Fitting a nanobody to a Bacillus helix-turn-helix protein

An aspartate on one helix of the target, a helix-turn-helix transcriptional regulator from Bacillus, is surrounded by the starting nanobody's CDR2 loop, which offers it hydrogen bonds from both backbone and side chain. The structures here are models, and every effect on binding comes from a calculation rather than an experiment.

The target sequence: MEEKSTSRLEDERRKKGLKLKDVAKDLGIVPQLLNAIEKNRRSVSSQLALKIANYYSKPVEYFFMATRFETRSSKNE

The starting nanobody: QVQLVETGGGLVQPGGSLRLSCTASGFISTGFLMTWYRQAPGKQRELVAVIFRISGNTNYTDSVRGRFTISRDNTKNMVYLQMNSLKPEDTAVYYCNVGDSESWGQGTQVTVSS

The predicted pose of the binder on its target:
Amino acid sequence: MEEKSTSRLEDERRKKGLKLKDVAKDLGIVPQLLNAIEKNRRSVSSQLALKIANYYSKPVEYFFMATRFETRSSKNE
Amino acid sequence: QVQLVETGGGLVQPGGSLRLSCTASGFISTGFLMTWYRQAPGKQRELVAVIFRISGNTNYTDSVRGRFTISRDNTKNMVYLQMNSLKPEDTAVYYCNVGDSESWGQGTQVTVSS
Repeated sequence: MEEKSTSRLEDERRKKGLKLKDVAKDLGIVPQLLNAIEKNRRSVSSQLALKIANYYSKPVEYFFMATRFETRSSKNE
Repeated sequence: QVQLVETGGGLVQPGGSLRLSCTASGFISTGFLMTWYRQAPGKQRELVAVIFRISGNTNYTDSVRGRFTISRDNTKNMVYLQMNSLKPEDTAVYYCNVGDSESWGQGTQVTVSS
């Protein structure tokens, strides 16, 4: 049996009482795109992901999966 | 076309305060997002603070959180950055931007030195 679930992105918007169209305007995208992203139907560019993270004051990885290993300067010298 | 003018910079001692202002003219209603960036010599321009027009949501880079406050006066098409508890590492040229515009002003210099 498949559970009904929402993305963390949709949950955050609803928790803050924000309307889809108003958030889309603040992000500079059309509501249809925001809806598709919230429903996990579209991936998001890195630029838009950062804007969304800033919008909700959350880390990018709170909303969006799959970060590769961070580039590390683990080799000194 | 949008024209950006930053003001309010200056020389201040550590622990001091400054209030930066950004005036956007031209197509005044084009920005739903207003941002402050800063650039120290030899460094890349970094985000400092952001405010969204409709929600009023704000965010800050970690190094300024709790010390800086971004605000917006929609009636005057102005955005402000109140900078308190200034540190030498805050020394930079500060720039505002509207709606991810590729247009930039000349910036305003902030120098924190004893």

Residues are numbered sequentially along each chain, without an antibody numbering scheme. That aspartate is the target's Asp26, and the site extends to nearby Asp22 and Lys25 and to a second helical stretch carrying Lys51, Asn54 and Tyr55. Every change is made in the binder, and each step is compared with the running best, initially the starting design.

1. What does I54Q do in CDR2? The binder's Ile54 rests against the target's Asp22, Lys25 and Asp26, and its backbone hydrogen-bonds to Asp26. Predicted affinity decreases sharply, and the model cannot place the binder reliably. A flexible, polar glutamine probably fits this helix surface less well than a compact, branched hydrocarbon.

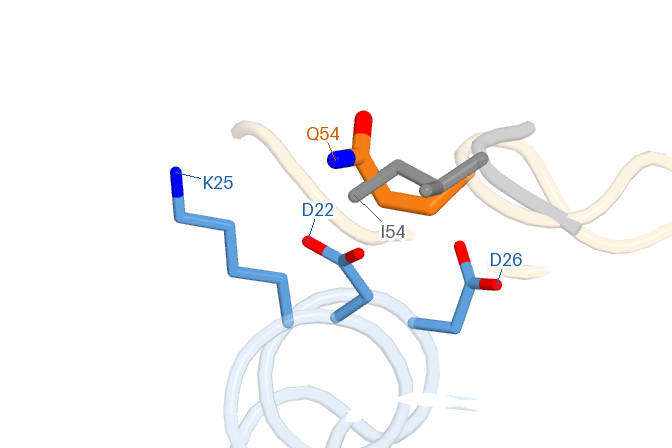
I54Q beside the target's Asp22, Lys25 and Asp26, with the old side chain gray, the new one orange and target residues blue. Here and below, any dashes link polar atoms that lie close in one sampled model; the description keeps to bonds found in a majority of the models.

2. How do F52Y, I54M and S55G fare together? The binder's Phe52 touches the target's Asp26, Lys51, Asn54 and Tyr55, Ile54 lies along the Asp26 helix, and Ser55 hydrogen-bonds to the target's Asp26 and Tyr55. The combination is predicted to be strongly deleterious, with no dependable binding mode. Glycine removes a hydroxyl and may loosen the loop, but any of the three could be responsible.

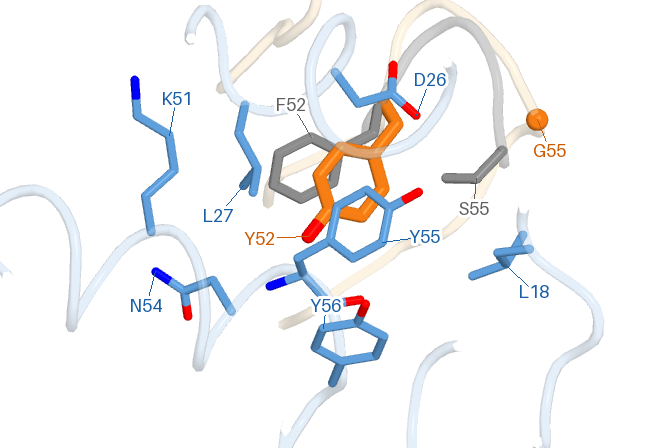
F52Y and S55G laid onto the earlier design's pose, near the target's Asp26, Lys51, Asn54 and Tyr55.

3. What about I54V, S55Y and D100E? The binder's Ile54 and Ser55 both engage the target's Asp26, while Asp100 in CDR3 forms a salt bridge with Lys51. Predicted affinity increases, and this becomes the running best. Val54 keeps the isoleucine's contacts and Glu100 keeps the salt bridge. The binder's new Tyr55 trades the serine's partners for others, lying against the target's Leu18 and Asp22 and hydrogen-bonding to Asp22 and the Lys19 backbone. That longer reach is a plausible source of the gain, though the three changes are not separated.

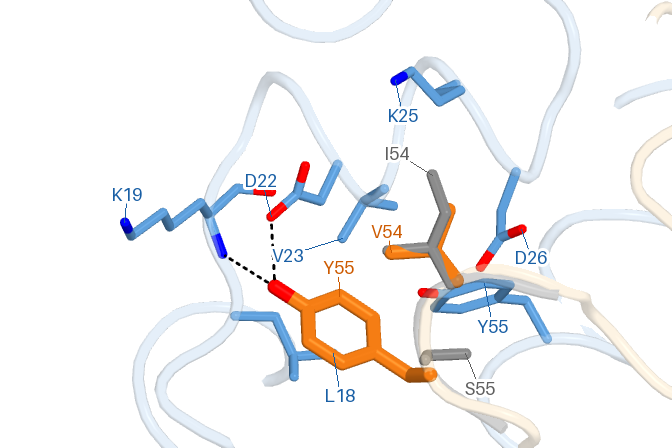
S55Y and I54V with the target's Leu18, Lys19, Asp22, Lys25 and Asp26.

4. What happens with N59V? The binder's Asn59, in CDR2, both touches and hydrogen-bonds to the target's Asn54 and Ser57. The change is predicted to be highly deleterious, leaving the arrangement of the complex uncertain. Valine has no side-chain donor or acceptor, so it likely leaves these polar partners unsatisfied.

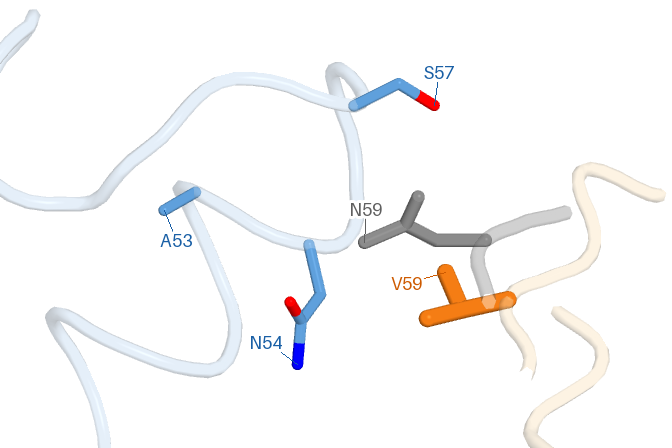
N59V next to the target's Ala53, Asn54 and Ser57.

5. How does L33M affect CDR1? In the running best, the binder's Leu33 leans on the target's Lys51. The change is predicted to be beneficial and is carried forward. Met33 still touches Lys51, and the binder's Glu100 now nestles against that lysine as well as pairing with its charge. Unbranched methionine may adapt better to the lysine's hydrocarbon stem, letting the glutamate settle closer.

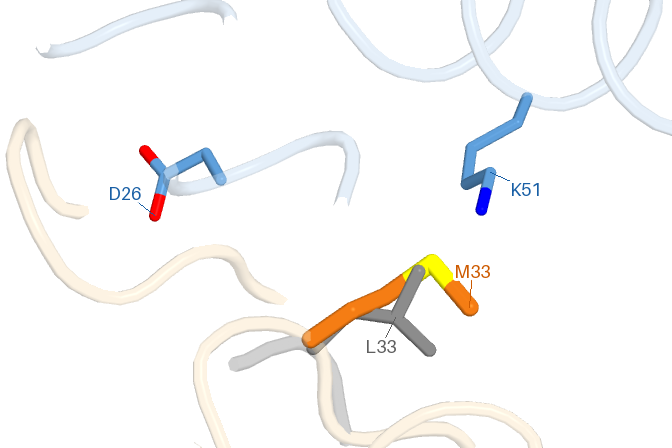
L33M with the target's Asp26 and Lys51.

6. What comes of F32G, Y55G and E100S? The binder's Phe32 covers the target's Lys25 and Asp26, its Tyr55 reaches Leu18, Lys19 and Asp22, and Glu100 pairs with Lys51. Predicted affinity decreases steeply, and no trustworthy complex emerges. Two rings and a charge vanish at once, which presumably strips away too much interface, though their individual costs are unknown.

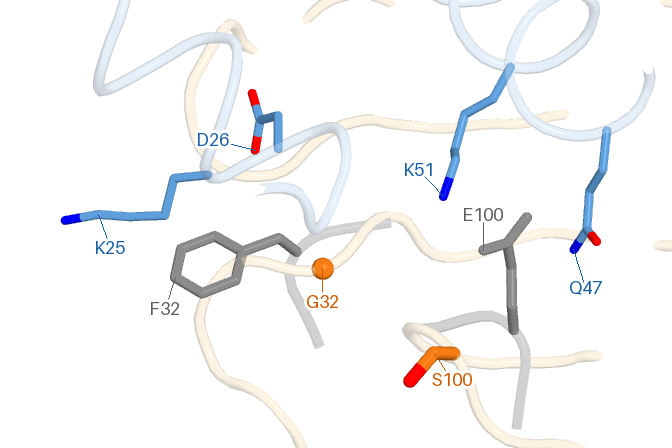
E100S and F32G laid onto the earlier design's pose, with the target's Lys25, Asp26, Gln47 and Lys51.

7. Where does Y55K lead? The binder's Tyr55 lies against the target's Leu18 and Asp22 and hydrogen-bonds to Asp22 and the Lys19 backbone. The change is predicted to be severely deleterious, and the binder's position becomes unclear. A lysine might seem to suit the nearby aspartates, but its charge apparently cannot replace a rigid ring with a well-placed hydroxyl.

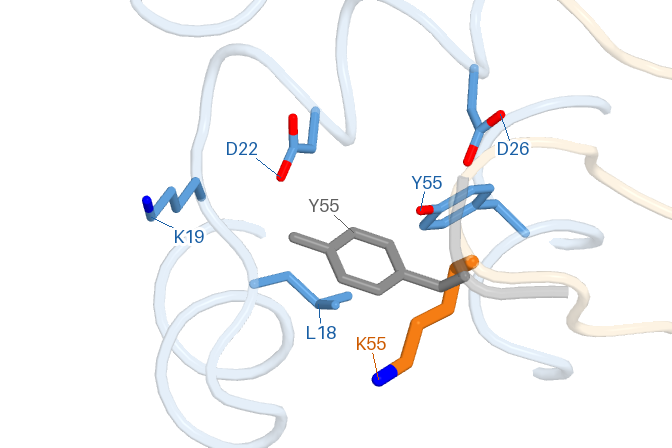
Y55K near the target's Leu18, Lys19, Asp22 and Asp26.

8. And Y55F? This keeps the ring that meets the target's Leu18 and Asp22 and removes the hydroxyl available to Asp22 and the Lys19 backbone. Predicted affinity decreases greatly, again without a reliable placement. Since only an oxygen separates the two side chains, the tyrosine's hydrogen bonding appears central to its role.

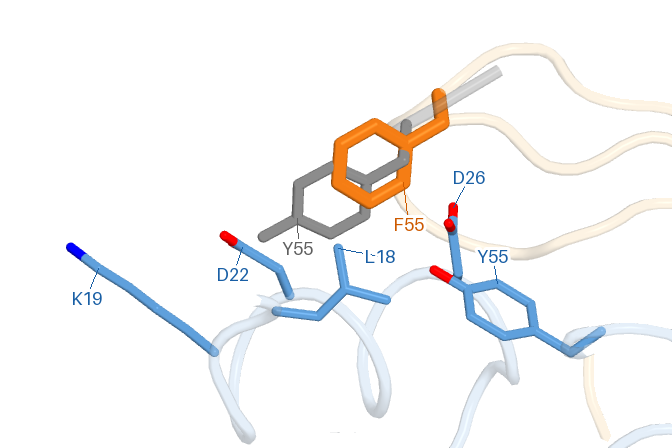
Y55F among the target's Leu18, Lys19, Asp22 and Asp26.

9. What is the effect of F52H, V54N and Y55M? The binder's Phe52 now touches the target's Asp26, Lys51 and Tyr55, Val54 touches Asp22 and Asp26, and the binder's Tyr55 extends to Leu18, Lys19 and Asp22. The set is predicted to be strongly deleterious, and the model settles on no convincing complex. Losing the tyrosine hydroxyl could be enough, as step 8 suggests, so little can be concluded about the more polar residues at 52 and 54.

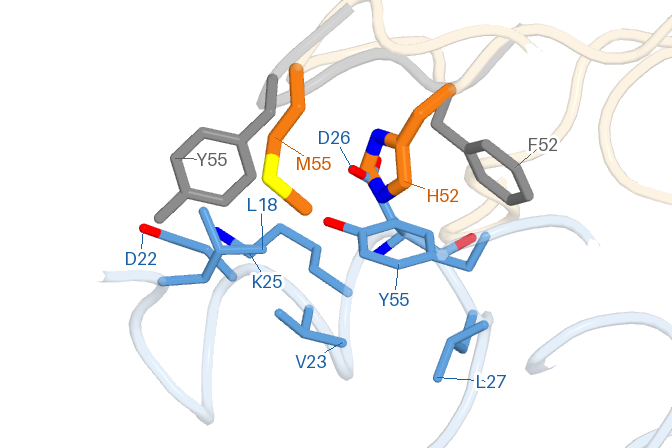
F52H and Y55M laid onto the earlier design's pose, near the target's Leu18, Asp22, Asp26 and Tyr55.

10. How do M33Q, F52Y and N57L play out? The binder's Met33 and Phe52 both contact the target's Lys51, with Phe52 also meeting Asp26 and Tyr55, while Asn57 touches that same tyrosine and hydrogen-bonds to its backbone. There is a large decrease in predicted affinity, with the binding mode unresolved. Leucine cannot make the asparagine's bond, and the other changes add polarity to nonpolar side chains. F52Y also appears in step 2, but never alone, so its share remains open.

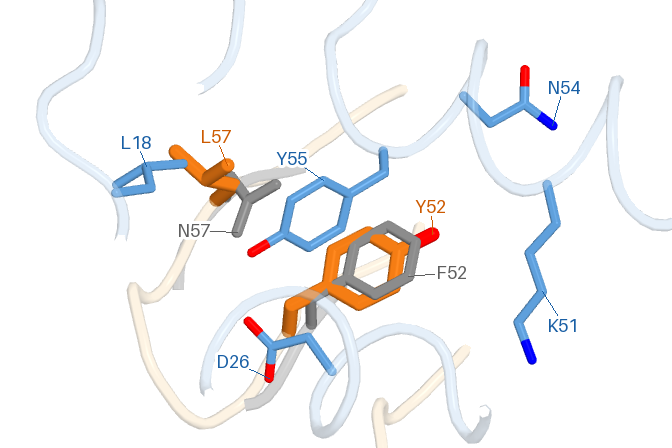
F52Y and N57L beside the target's Asp26, Lys51, Asn54 and Tyr55.

11. What follows from V50L, R53A and N59K? The binder's Val50 touches the target's Asn54, the Arg53 backbone bonds to Asp26, and Asn59 bonds to Asn54 and Ser57. Together they are predicted to be highly deleterious, and the docking becomes unreliable. Alanine retains the backbone group, so crowding around the target's Asn54 or loss of the binder's amide is a tempting explanation, but no change is isolated.

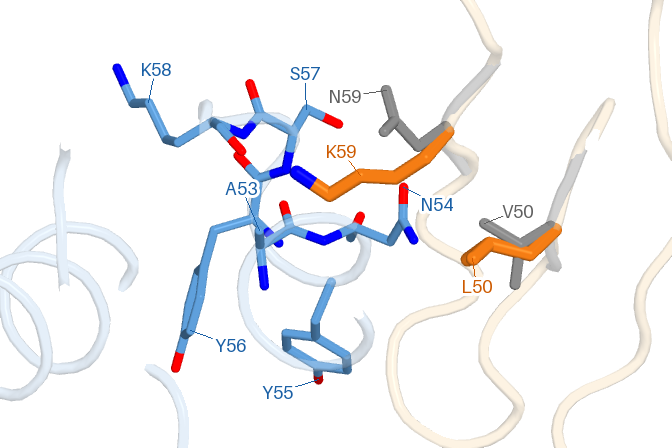
N59K and V50L laid onto the earlier design's pose, near the target's Asn54, Tyr55 and Ser57.

12. What does N59I bring? It puts a branched hydrocarbon where the binder's Asn59 hydrogen-bonds to the target's Asn54 and Ser57. Predicted affinity decreases sharply, and no credible placement is found. Isoleucine offers more surface than valine, but that seemingly cannot pay for the missing amide.

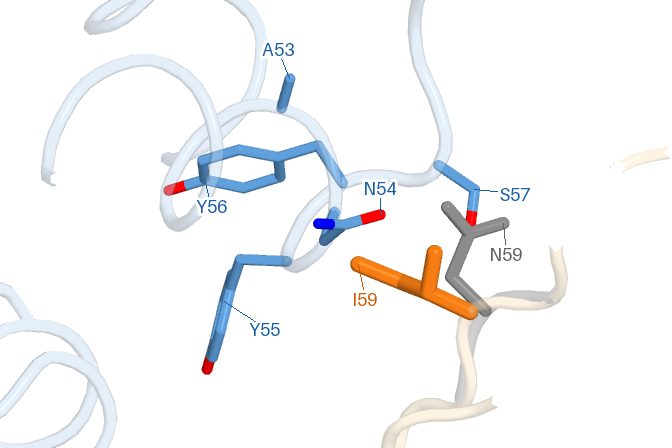
N59I laid onto the earlier design's pose, with the target's Ala53, Asn54 and Ser57.

13. How does the site respond to V54Y? The binder's Val54 sits against the target's Asp22 and Asp26, with a backbone bond to Asp26. The change is predicted to be strongly deleterious. Tyr54 keeps the Asp26 interactions but loses touch with Asp22, although the binder's neighboring Tyr55 gains a backbone bond to Asp26. The ring is probably too bulky to lie along the helix as valine and isoleucine do.

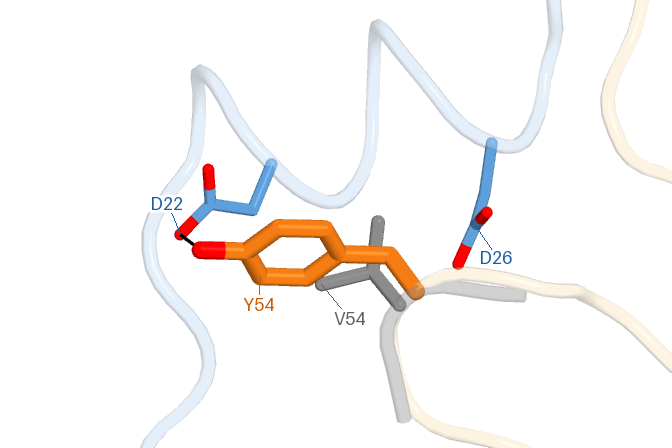
V54Y with the target's Asp22 and Asp26.

14. What about Y55H? It places a smaller, polar ring where the binder's Tyr55 meets the target's Leu18, Lys19 and Asp22. Predicted affinity decreases by a wide margin. His55 still touches Leu18 and Asp22 and gains a backbone bond to Asp26, and the binder's Val54 picks up Lys25. However, the hydrogen bonds to Asp22 and the Lys19 backbone are gone, likely because histidine cannot reach as far as the tyrosine hydroxyl.

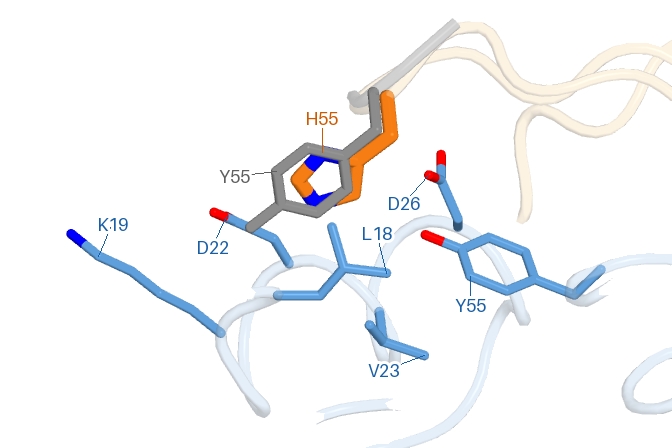
Y55H near the target's Leu18, Lys19, Asp22 and Asp26.

15. How do F32Y, V54I and N59W combine? The binder's Phe32 touches the target's Lys25 and Asp26, Val54 touches Asp22 and Asp26, and Asn59 bonds to Asn54 and Ser57. The trio is predicted to be severely deleterious. Tyr32 makes no lasting contact, while Ile54 recovers its starting interactions. Trp59 holds the target's Asn54 but loses Ser57, and the binder's Val50 comes away from Asn54. Tryptophan's bulk is a reasonable suspect, though the other changes may contribute.

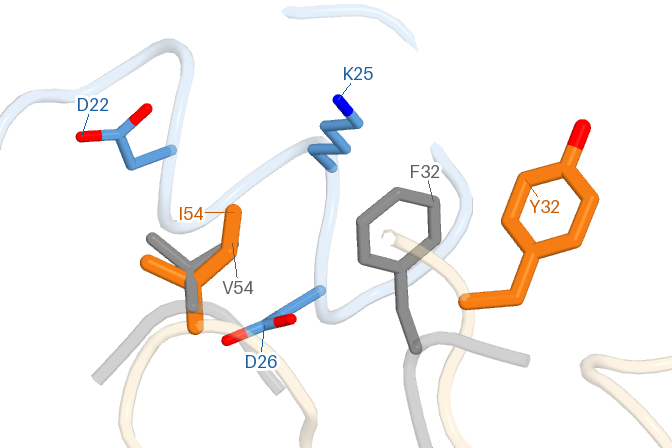
V54I and F32Y beside the target's Asp22, Lys25 and Asp26.

16. What happens with N59L? Leucine is close in shape to the binder's Asn59, which bonds to the target's Asn54 and Ser57. Predicted affinity decreases steeply, and the model is unsure where the binder sits. Alongside valine and isoleucine, this suggests that the position needs the amide's hydrogen bonds as well as its shape.

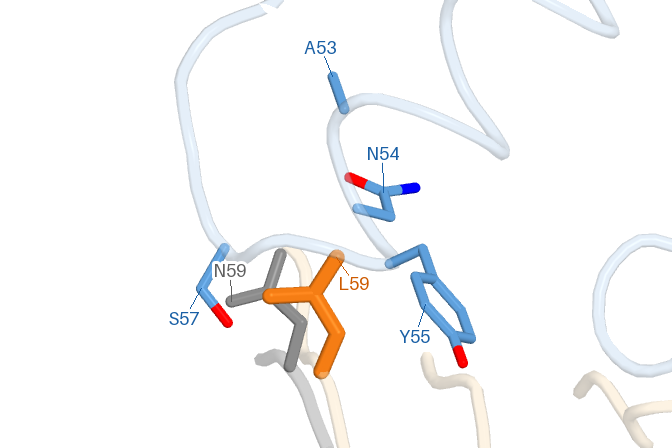
N59L with the target's Ala53, Asn54, Tyr55 and Ser57.

17. What does F32L do in CDR1? The binder's Phe32 lies over the target's Lys25 and Asp26. The change is predicted to be roughly neutral, and the running best keeps its phenylalanine. Leu32 has no persistent contact with the target. The binder's Val54 gains Lys25, while Glu100 loses its close packing with Lys51 but retains the salt bridge. The ring's contacts therefore seem to be dispensable.

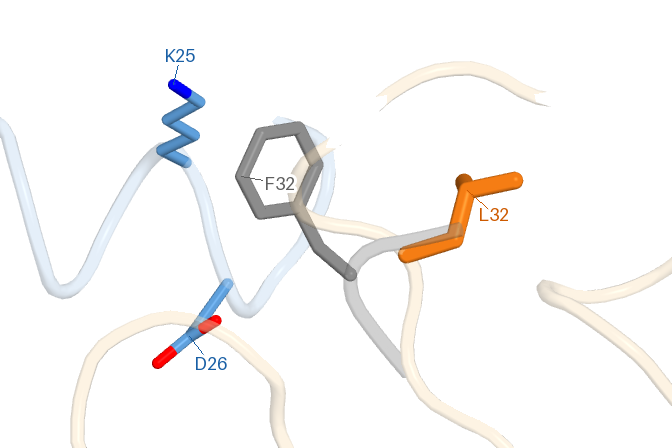
F32L next to the target's Lys25 and Asp26.

The best design overall comes from step 5 and carries L33M, I54V, S55Y and D100E. Its modelled interface is confident, and its predicted affinity is far above that of the start.

The final sequence: QVQLVETGGGLVQPGGSLRLSCTASGFISTGFMMTWYRQAPGKQRELVAVIFRVYGNTNYTDSVRGRFTISRDNTKNMVYLQMNSLKPEDTAVYYCNVGESESWGQGTQVTVSS

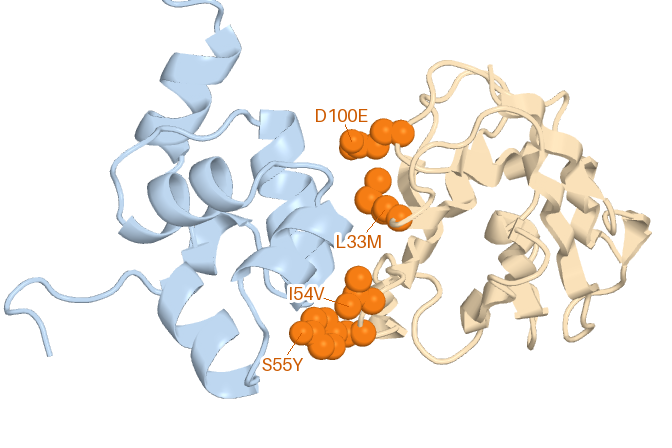
The whole final complex, with the target pale blue, the binder pale orange and side chains that differ from the start as orange spheres.

What does this target want? The predictions favor an interface carried by CDR2, with the binder's backbone at 53 and 54 bonding to the target's Asp26. Binder position 54 suits a compact, branched hydrophobic residue such as valine, rather than glutamine or tyrosine. Position 55 favors tyrosine, whose ring meets the target's Leu18 and whose hydroxyl can reach Asp22 and the Lys19 backbone. Phenylalanine, histidine and lysine are poor substitutes. Position 59 favors asparagine facing the target's Asn54 and Ser57, and aliphatic replacements are best avoided.

Around the target's Lys51, the predictions favor methionine at binder position 33, accompanied by an acidic residue at 100. That acid, like the binder's Val50, Phe52 and Asn57, is never changed alone, so the case for keeping it is less firm. Position 32 tolerates leucine. Above all, the models discourage trading well-placed hydrogen bonds for hydrophobic surface.